Engineer: The target is the SMC-Scp complex subunit ScpB: MSQPSLENILEAVLLAAGEALSMEQLQAVFSDDERPSIAELERALAALESQLSDRGVSLQRVASGYRLQVPESLSPWVSRLWEEKPSRYSRAILETLAIIAYRQPVTRGEIEEIRGVALSTGIMRTLQERGWIRVAGHRDAPGRPGVYATTRAFLDYFNLASLADLPSLIELGEPGPEHPELDLEPPEANDGR

The starting minibinder, 63 residues long, is: SARRAALPAIEGSDPELVRAMRKILANMKIIKKYLEKNGGDEKYPKVQKAFRRIKEIIRNYFQ

The two are predicted to dock like this:
């Protein structure tokens, strides 16, 4: 056994970190004379992702970098390891979060206009305490209202590398709107859980 | 440690919420694309279909 593969080194490093690591952090694990280039790391991470495709662990790109995590399909078993179940968020919280993600930067008043109802104080506080939104500035308008945006923690939690890099509906198990069906009734949505 | 306990995909995560939000965002991307392409016409069939999908995703999350 002369030397481990780059894929194996990265798997061990990511397992030990227990959190997402950036490309720079992955490079920093190596001494100067052994440090892989970004291109070498990208190839090794792609190979690792492929090697893990049917395993109990997956490689995920998120905004903070790369991490190992439980595949979504195995979550029903893994989640039973914990005594506490996650609380469900209200409809208002889910709607508000989605609006902020889509329309950011956005004021509270603009969110209320889109939803058609007043926002309770608890909605914004919950999203801020969770770390998913932040005040990103102020509007030049009477009262100088704050504008909200999503955070890196939002992207990491929802398995996103960036807001521009969203999966297609096909990747999520739903029919894509790009199909040439403009002259037909829209198909019923399949709930691809 | 607190670092390990804070990993959203392991402890304290809500995979149904993650799945729902990702679907909502994908539909919002579609809405944005077609509104920019079609001069802001909210009545465009693919825009209306995407809004209906978002409403269904939110409703199903509550079940």
């Amino acid at each position: 056994m002369s030397q481990p593969s780059l894929e194996n080194i990265l798997e061990a490093v990511l397992l030990a970190a227990g959190e997402a690591l950036s490309m720079e952090q992955l490079q920093a694990v190596f001494s100067d004379d052994e440090r892989p280039s970004i291109a070498e790391l990208e190839r090794a991470l792609a190979a690792l992702e492929s090697q893990l495709s049917d395993r109990g662990v997956s490689l995920q790109r998120v905004a903070s970098g790369y991490r190992l995590q439980v595949p979504e399909s195995l979550s029903p078993w893994v989640s039973r390891l914990w005594e506490e179940k996650p609380s469900r968020y209200s409809r208002a919280i889910l709607e508000t979060l989605a609006i902020i993600a889509y329309r950011q930067p956005v004021t509270r008043g603009e969110i209320e206009e889109i939803r058609g109802v007043a926002l309770s104080t608890g909605i914004m506080r919950t999203l801020q305490e969770r770390g998913w939104i932040r005040v990103a500035g102020h509007r030049d308008a009477p009262g100088r209202p704050g504008v909200y945006a999503t955070t890196r923690a939002f992207l990491d939690y929802f398995n996103l590398a960036s807001l521009a890099d969203l999966p297609s509906l096909i990747e999520l198990g739903e029919p894509g709107p790009e199909h040439p069906e403009l002259d037909l009734e829209p198909p019923e949505a399949n709930d691809g859980r | 440690s607190a670092r390990r306990a804070a990993l959203p995909a392991i402890e304290g995560s809500d995979p149904e919420l993650v799945r729902a939000m990702r679907k909502i965002l994908a539909n919002m991307k579609i809405i944005k694309k077609y509104l920019e392409k079609n001069g802001g016409d909210e009545k465009y069939p693919k825009v209306q279909k995407a809004f209906r999908r978002i409403k269904e995703i939110i409703r199903n999350y509550f079940q």

Where does it sit?

Analyst: Its first helix lies across a hydrophobic surface including target Leu94, Leu97, Tyr102 and Phe158. Its opening loop reaches target Trp82, while its second helix and tail lie near target Arg91. Structures and outcomes here all come from computer prediction, with nothing measured in a lab.

Engineer: Each round is compared with the parent sequence, the best binder so far. What about Val18 to Met?

Analyst: Val18, in the first helix, rests against target Tyr157 and Phe158. The variant is predicted to bind worse. It has no reliable pose, but methionine may be too long here.

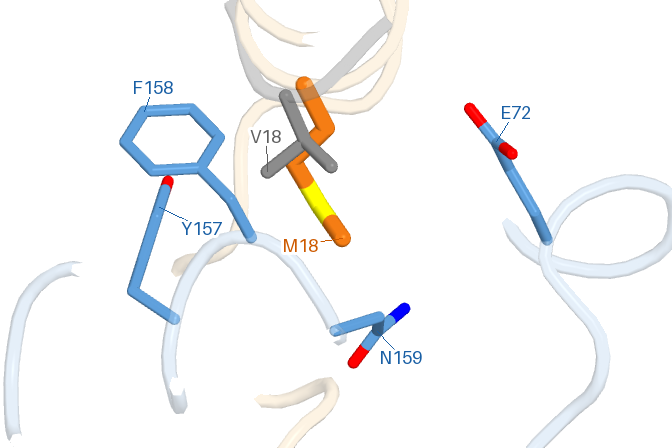
Val18 to Met, old side chain gray and new orange, with target Glu72, Tyr157, Phe158 and Asn159 in blue. Only one of the repeated predictions is pictured each time, with dashes for its possible hydrogen bonds; the text follows the consensus of the predictions, so the two can differ.

Engineer: And Tyr61 to Pro, in the tail?

Analyst: Tyr61 touches target Arg88 and Leu94, and its backbone hydrogen-bonds to that arginine. Predicted affinity decreases, and the placement becomes uncertain. Proline removes the aromatic ring and restricts the backbone, and either could matter.

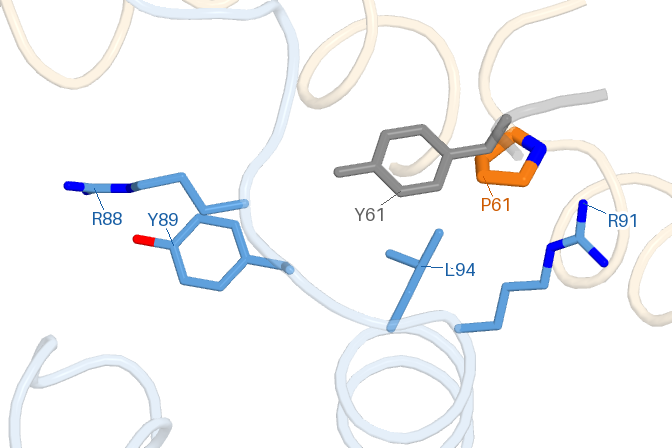
Tyr61 to Pro, with target Arg88 and Leu94.

Engineer: What does Val18 to Glu do beside target Tyr157 and Phe158?

Analyst: Predicted affinity is far lower, and no dependable pose emerges. Burying a charge against those rings is probably costly.

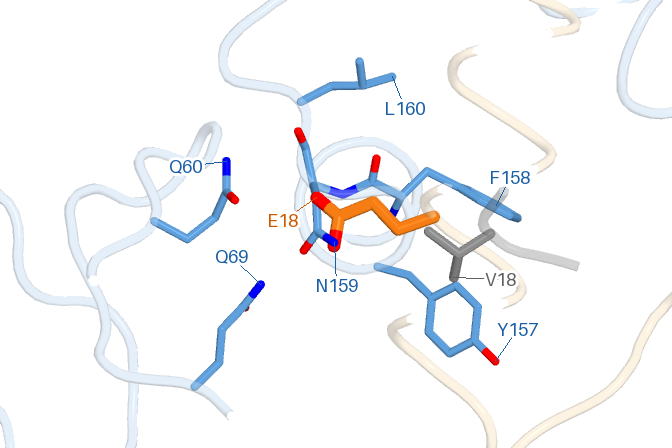
Val18 to Glu on the parent's pose, with target Tyr157 and Phe158.

Engineer: How about Asp14 to Gly, in the opening loop?

Analyst: Asp14 meets target Pro86 and makes a backbone hydrogen bond to target Tyr157. The replacement is predicted to be harmful. The pose is unresolved, though glycine may leave the loop too flexible.

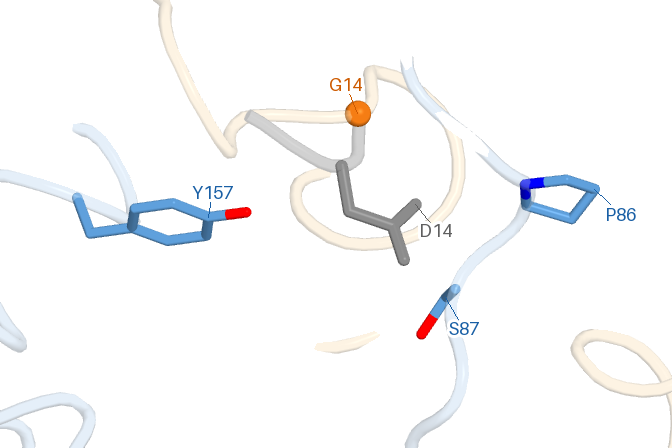
Asp14 to Gly, with target Pro86, Ser87 and Tyr157.

Engineer: Leu7 to Arg together with Ala9 to Leu?

Analyst: In that loop, Leu7 grazes target Gly18 and Ala9 touches target Gln69. Predicted affinity is about the same, so the parent sequence stays. The binder shifts, bringing Arg7 to target Trp82 and Leu9 to target Leu15, but losses along the first helix may offset the gains.

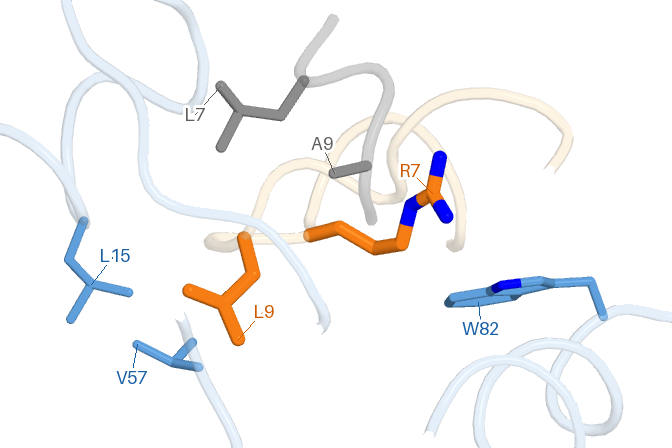
Leu7 to Arg and Ala9 to Leu on the new pose, with target Leu15 and Trp82.

Engineer: Met28 to Ile with Asn38 to Thr, both in the first helix?

Analyst: Met28 lies against target Ala98 and Tyr102, while Asn38 has no lasting contact. The pair is predicted to bind better and is carried forward. Ile28 keeps target Tyr102, whose backbone gains a hydrogen bond from binder Lys32. That may contribute, though neither replacement can be credited alone.

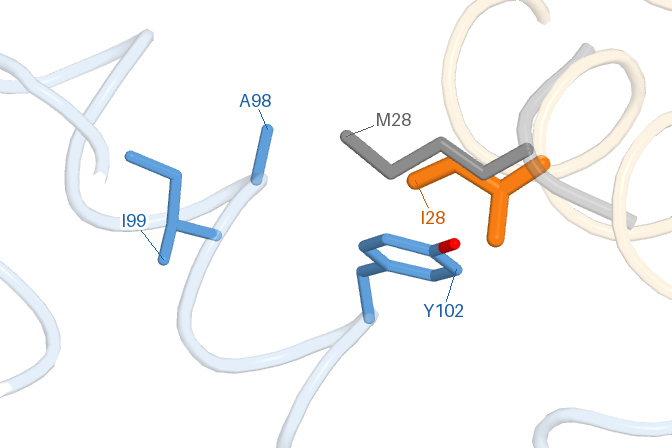
Met28 to Ile, with target Ala98, Ile99 and Tyr102.

Engineer: What about Ala26 to Pro with Arg53 to Val?

Analyst: Ala26, in the first helix, touches target Leu169, and Arg53, in the second, forms a salt bridge with target Glu174. Predicted affinity decreases sharply, leaving no trustworthy pose. A proline-distorted helix, the missing charge or both could be responsible.

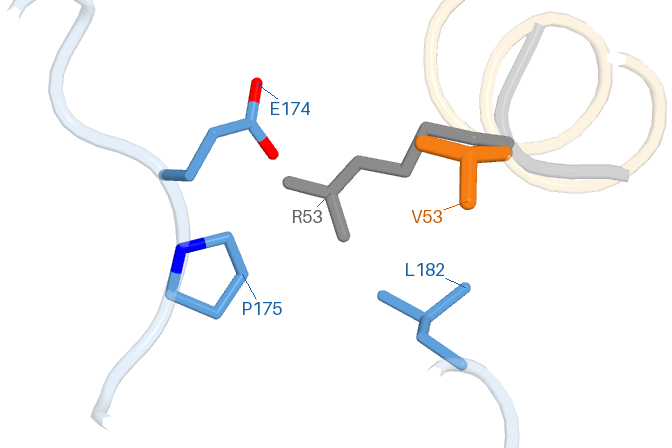
Arg53 to Val on the parent's pose, with target Glu174, Pro175 and Leu182.

Engineer: Asp41 to Asn?

Analyst: Asp41 sits between the helices without a stable target partner. The replacement is predicted to be harmless but is not kept. Asn41 is equally unengaged, probably explaining the indifference.

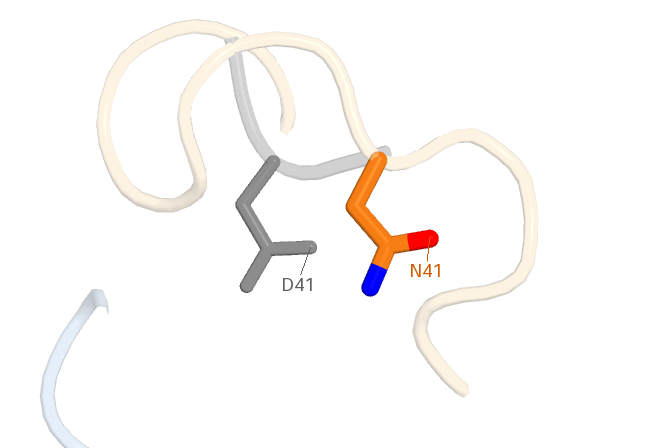
Asp41 to Asn, with no target residue close enough to draw.

Engineer: And Val18 to Ala, against target Tyr157 and Phe158?

Analyst: This variant is predicted to bind far worse. Its placement is unreliable, but alanine is probably too small to fill valine's space.

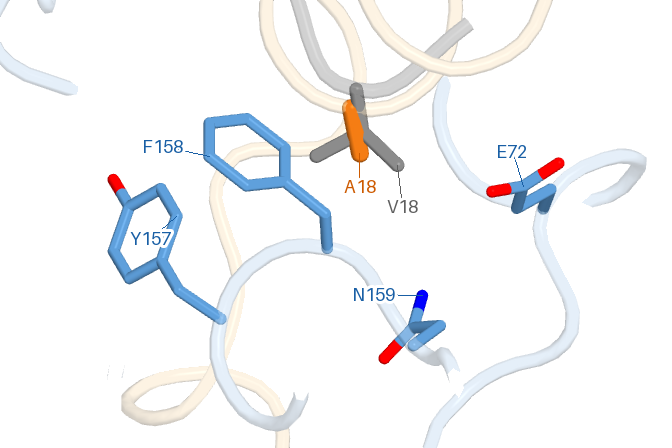
Val18 to Ala, with target Tyr157 and Phe158.

Engineer: Binder Ile28 touches target Tyr102. What happens with Ile28 to Phe?

Analyst: Predicted affinity hardly moves, so isoleucine stays. Phe28 also reaches target Ala98, but binder Lys32 loses its hold on target Tyr102, which suggests an even trade.

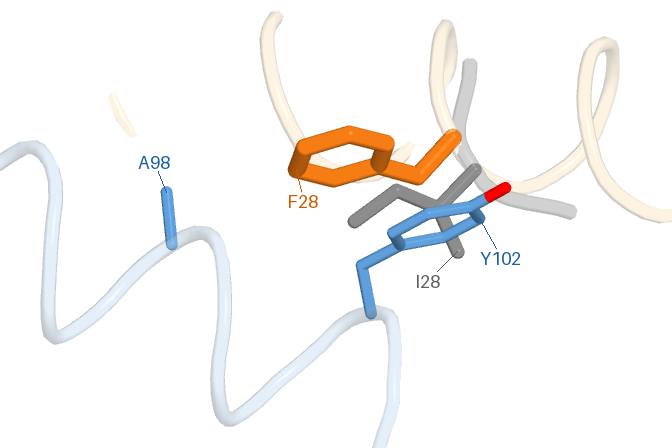
Ile28 to Phe, with target Ala98 and Tyr102.

Engineer: Asp14 to Phe with Arg53 to Asn?

Analyst: Asp14's backbone bonds to target Tyr157, and Arg53 pairs with target Glu174. The combination is predicted to be very harmful, with no settled pose. Both replacements remove a charge, and their effects cannot be separated.

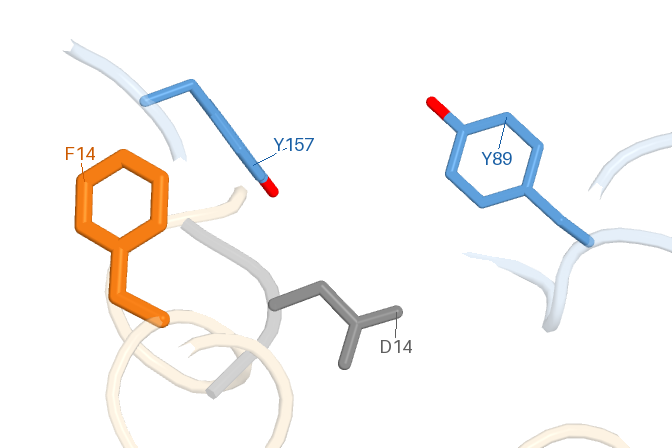
Asp14 to Phe on the parent's pose, with target Tyr89 and Tyr157.

Engineer: How does Leu17 to Phe fare?

Analyst: Leu17, early in the first helix, sits among target Tyr89, Trp132 and Phe158. Predicted affinity increases, making this the parent sequence. In a shifted pose, Phe17 keeps those neighbors and adds target Ile93, Leu94 and Leu97. The ring probably fills this hydrophobic pocket more completely.

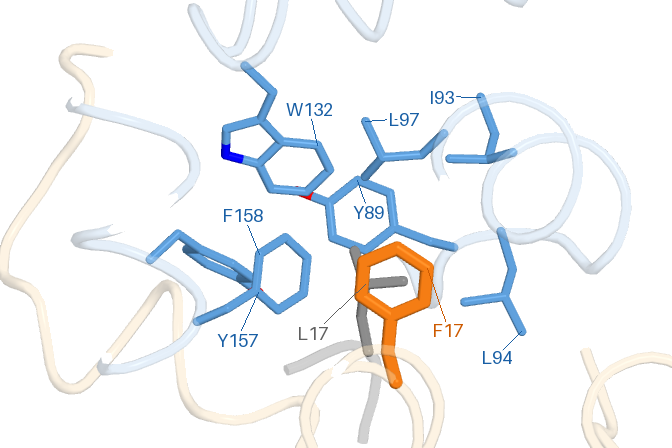
Leu17 to Phe, with target Tyr89, Ile93, Leu94, Leu97, Trp132 and Phe158.

Engineer: Arg3 to Glu?

Analyst: Arg3, in the opening loop, makes no persistent target contact. Predicted affinity is much lower. Glu3 makes none either, so the contacts do not explain the cost of this charge reversal.

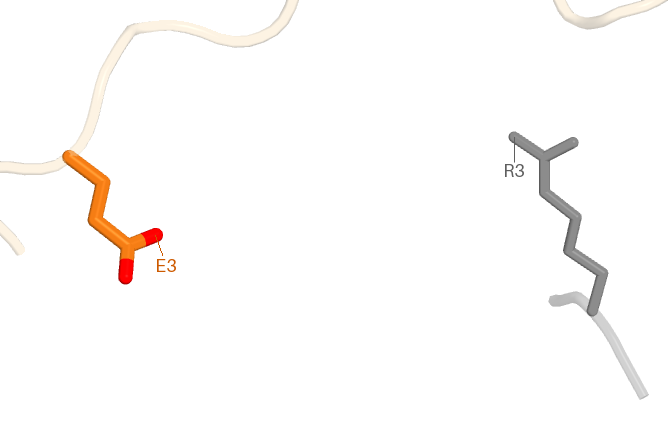
Arg3 to Glu on the new pose, with no target residue close enough to draw.

Engineer: Arg59 to Trp, in the second helix?

Analyst: Arg59 hydrogen-bonds through its backbone to target Arg91. The replacement is predicted to be helpful and is kept. Trp59 makes the same bond, while the pose shifts and binder Ala26 gains target Pro167, so the benefit may be indirect.

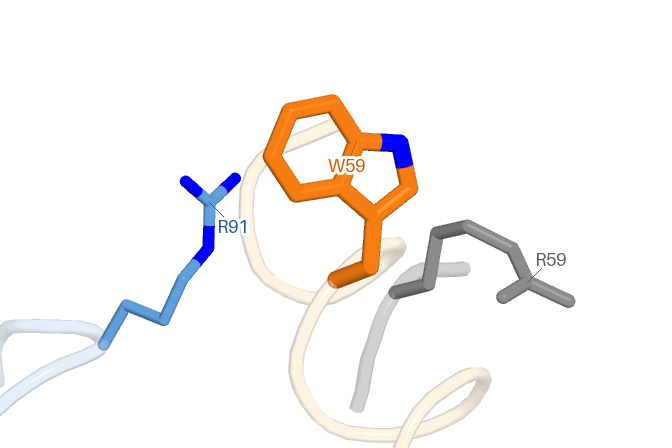
Arg59 to Trp, with target Arg91.

Engineer: What about Phe62 to Gly?

Analyst: This tail residue only brushes target Arg88, Tyr89 and Arg91. Predicted affinity is higher, and glycine joins the parent sequence. It holds no regular contact, and the shifted binder loses the salt bridge from its Glu16 to target Arg88. The contacts offer no clear explanation, though less bulk may let the tail settle.

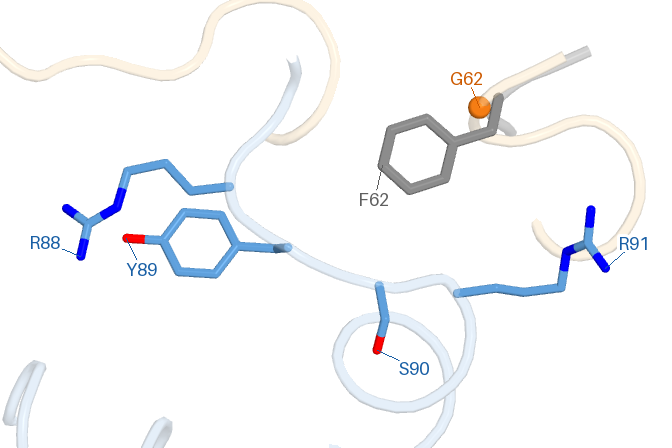
Phe62 to Gly, with target Arg88, Tyr89, Ser90 and Arg91.

Engineer: Met21 to Trp?

Analyst: Met21, in the first helix, nestles against target Leu94, Leu97, Ala98 and Phe158. The variant is predicted to bind much worse. Trp21 adds target Ala101 and Phe154, but the pose moves and binder Asp14, Phe17 and Val18 all lose contacts. The bulky ring probably wedges them away.

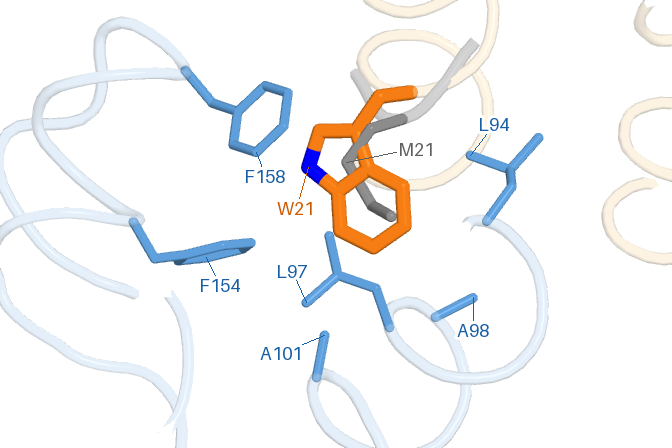
Met21 to Trp, with target Leu94, Leu97, Ala98, Ala101, Phe154 and Phe158.

Engineer: Ile10 to Thr with Lys32 to Thr?

Analyst: Ile10, in the opening loop, touches target Val70, Val78 and Trp82, and Lys32, in the first helix, leans on target Tyr102. Predicted affinity decreases. In the shifted pose, Thr10 meets target Gln69 instead and Thr32 has no stable partner. Either loss of nonpolar packing could be the cause.

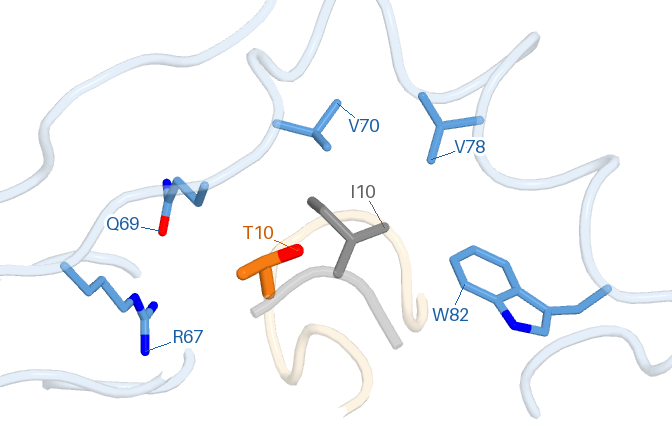
Ile10 to Thr, with target Gln69, Val70, Val78 and Trp82.

Engineer: Which design ranks highest overall?

Analyst: The one carrying Leu17 to Phe, Met28 to Ile, Asn38 to Thr, Arg59 to Trp and Phe62 to Gly. It is predicted to bind far better than the start, with a confidently modelled interface: SARRAALPAIEGSDPEFVRAMRKILANIKIIKKYLEKTGGDEKYPKVQKAFRRIKEIIWNYGQ

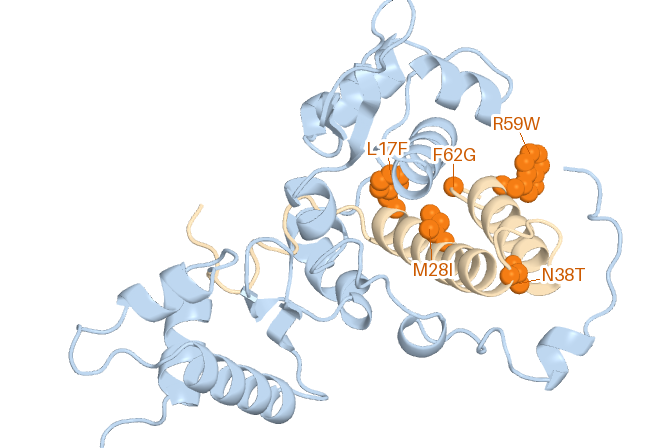
The final complex, target pale blue and binder pale orange, with side chains that differ from the start as orange spheres.

Engineer: So what does this target want from a binder?

Analyst: The predictions favor a closely fitted hydrophobic face on the binder's first helix. That means phenylalanine at 17 beside target Tyr89 and Trp132, valine at 18 against target Tyr157 and Phe158, and flexible methionine at 21. Position 28 accepts isoleucine or phenylalanine against target Tyr102.

Elsewhere on the binder, they favor Asp14, Trp59, Tyr61 and Gly62. Ile10, Ala26, Lys32 and Arg53 also look worth keeping, though that evidence comes from paired replacements. The predictions argue against shrinking, lengthening or charging Val18, crowding position 21 with tryptophan, placing glycine at 14 or proline at 61, and reversing the charge of Arg3.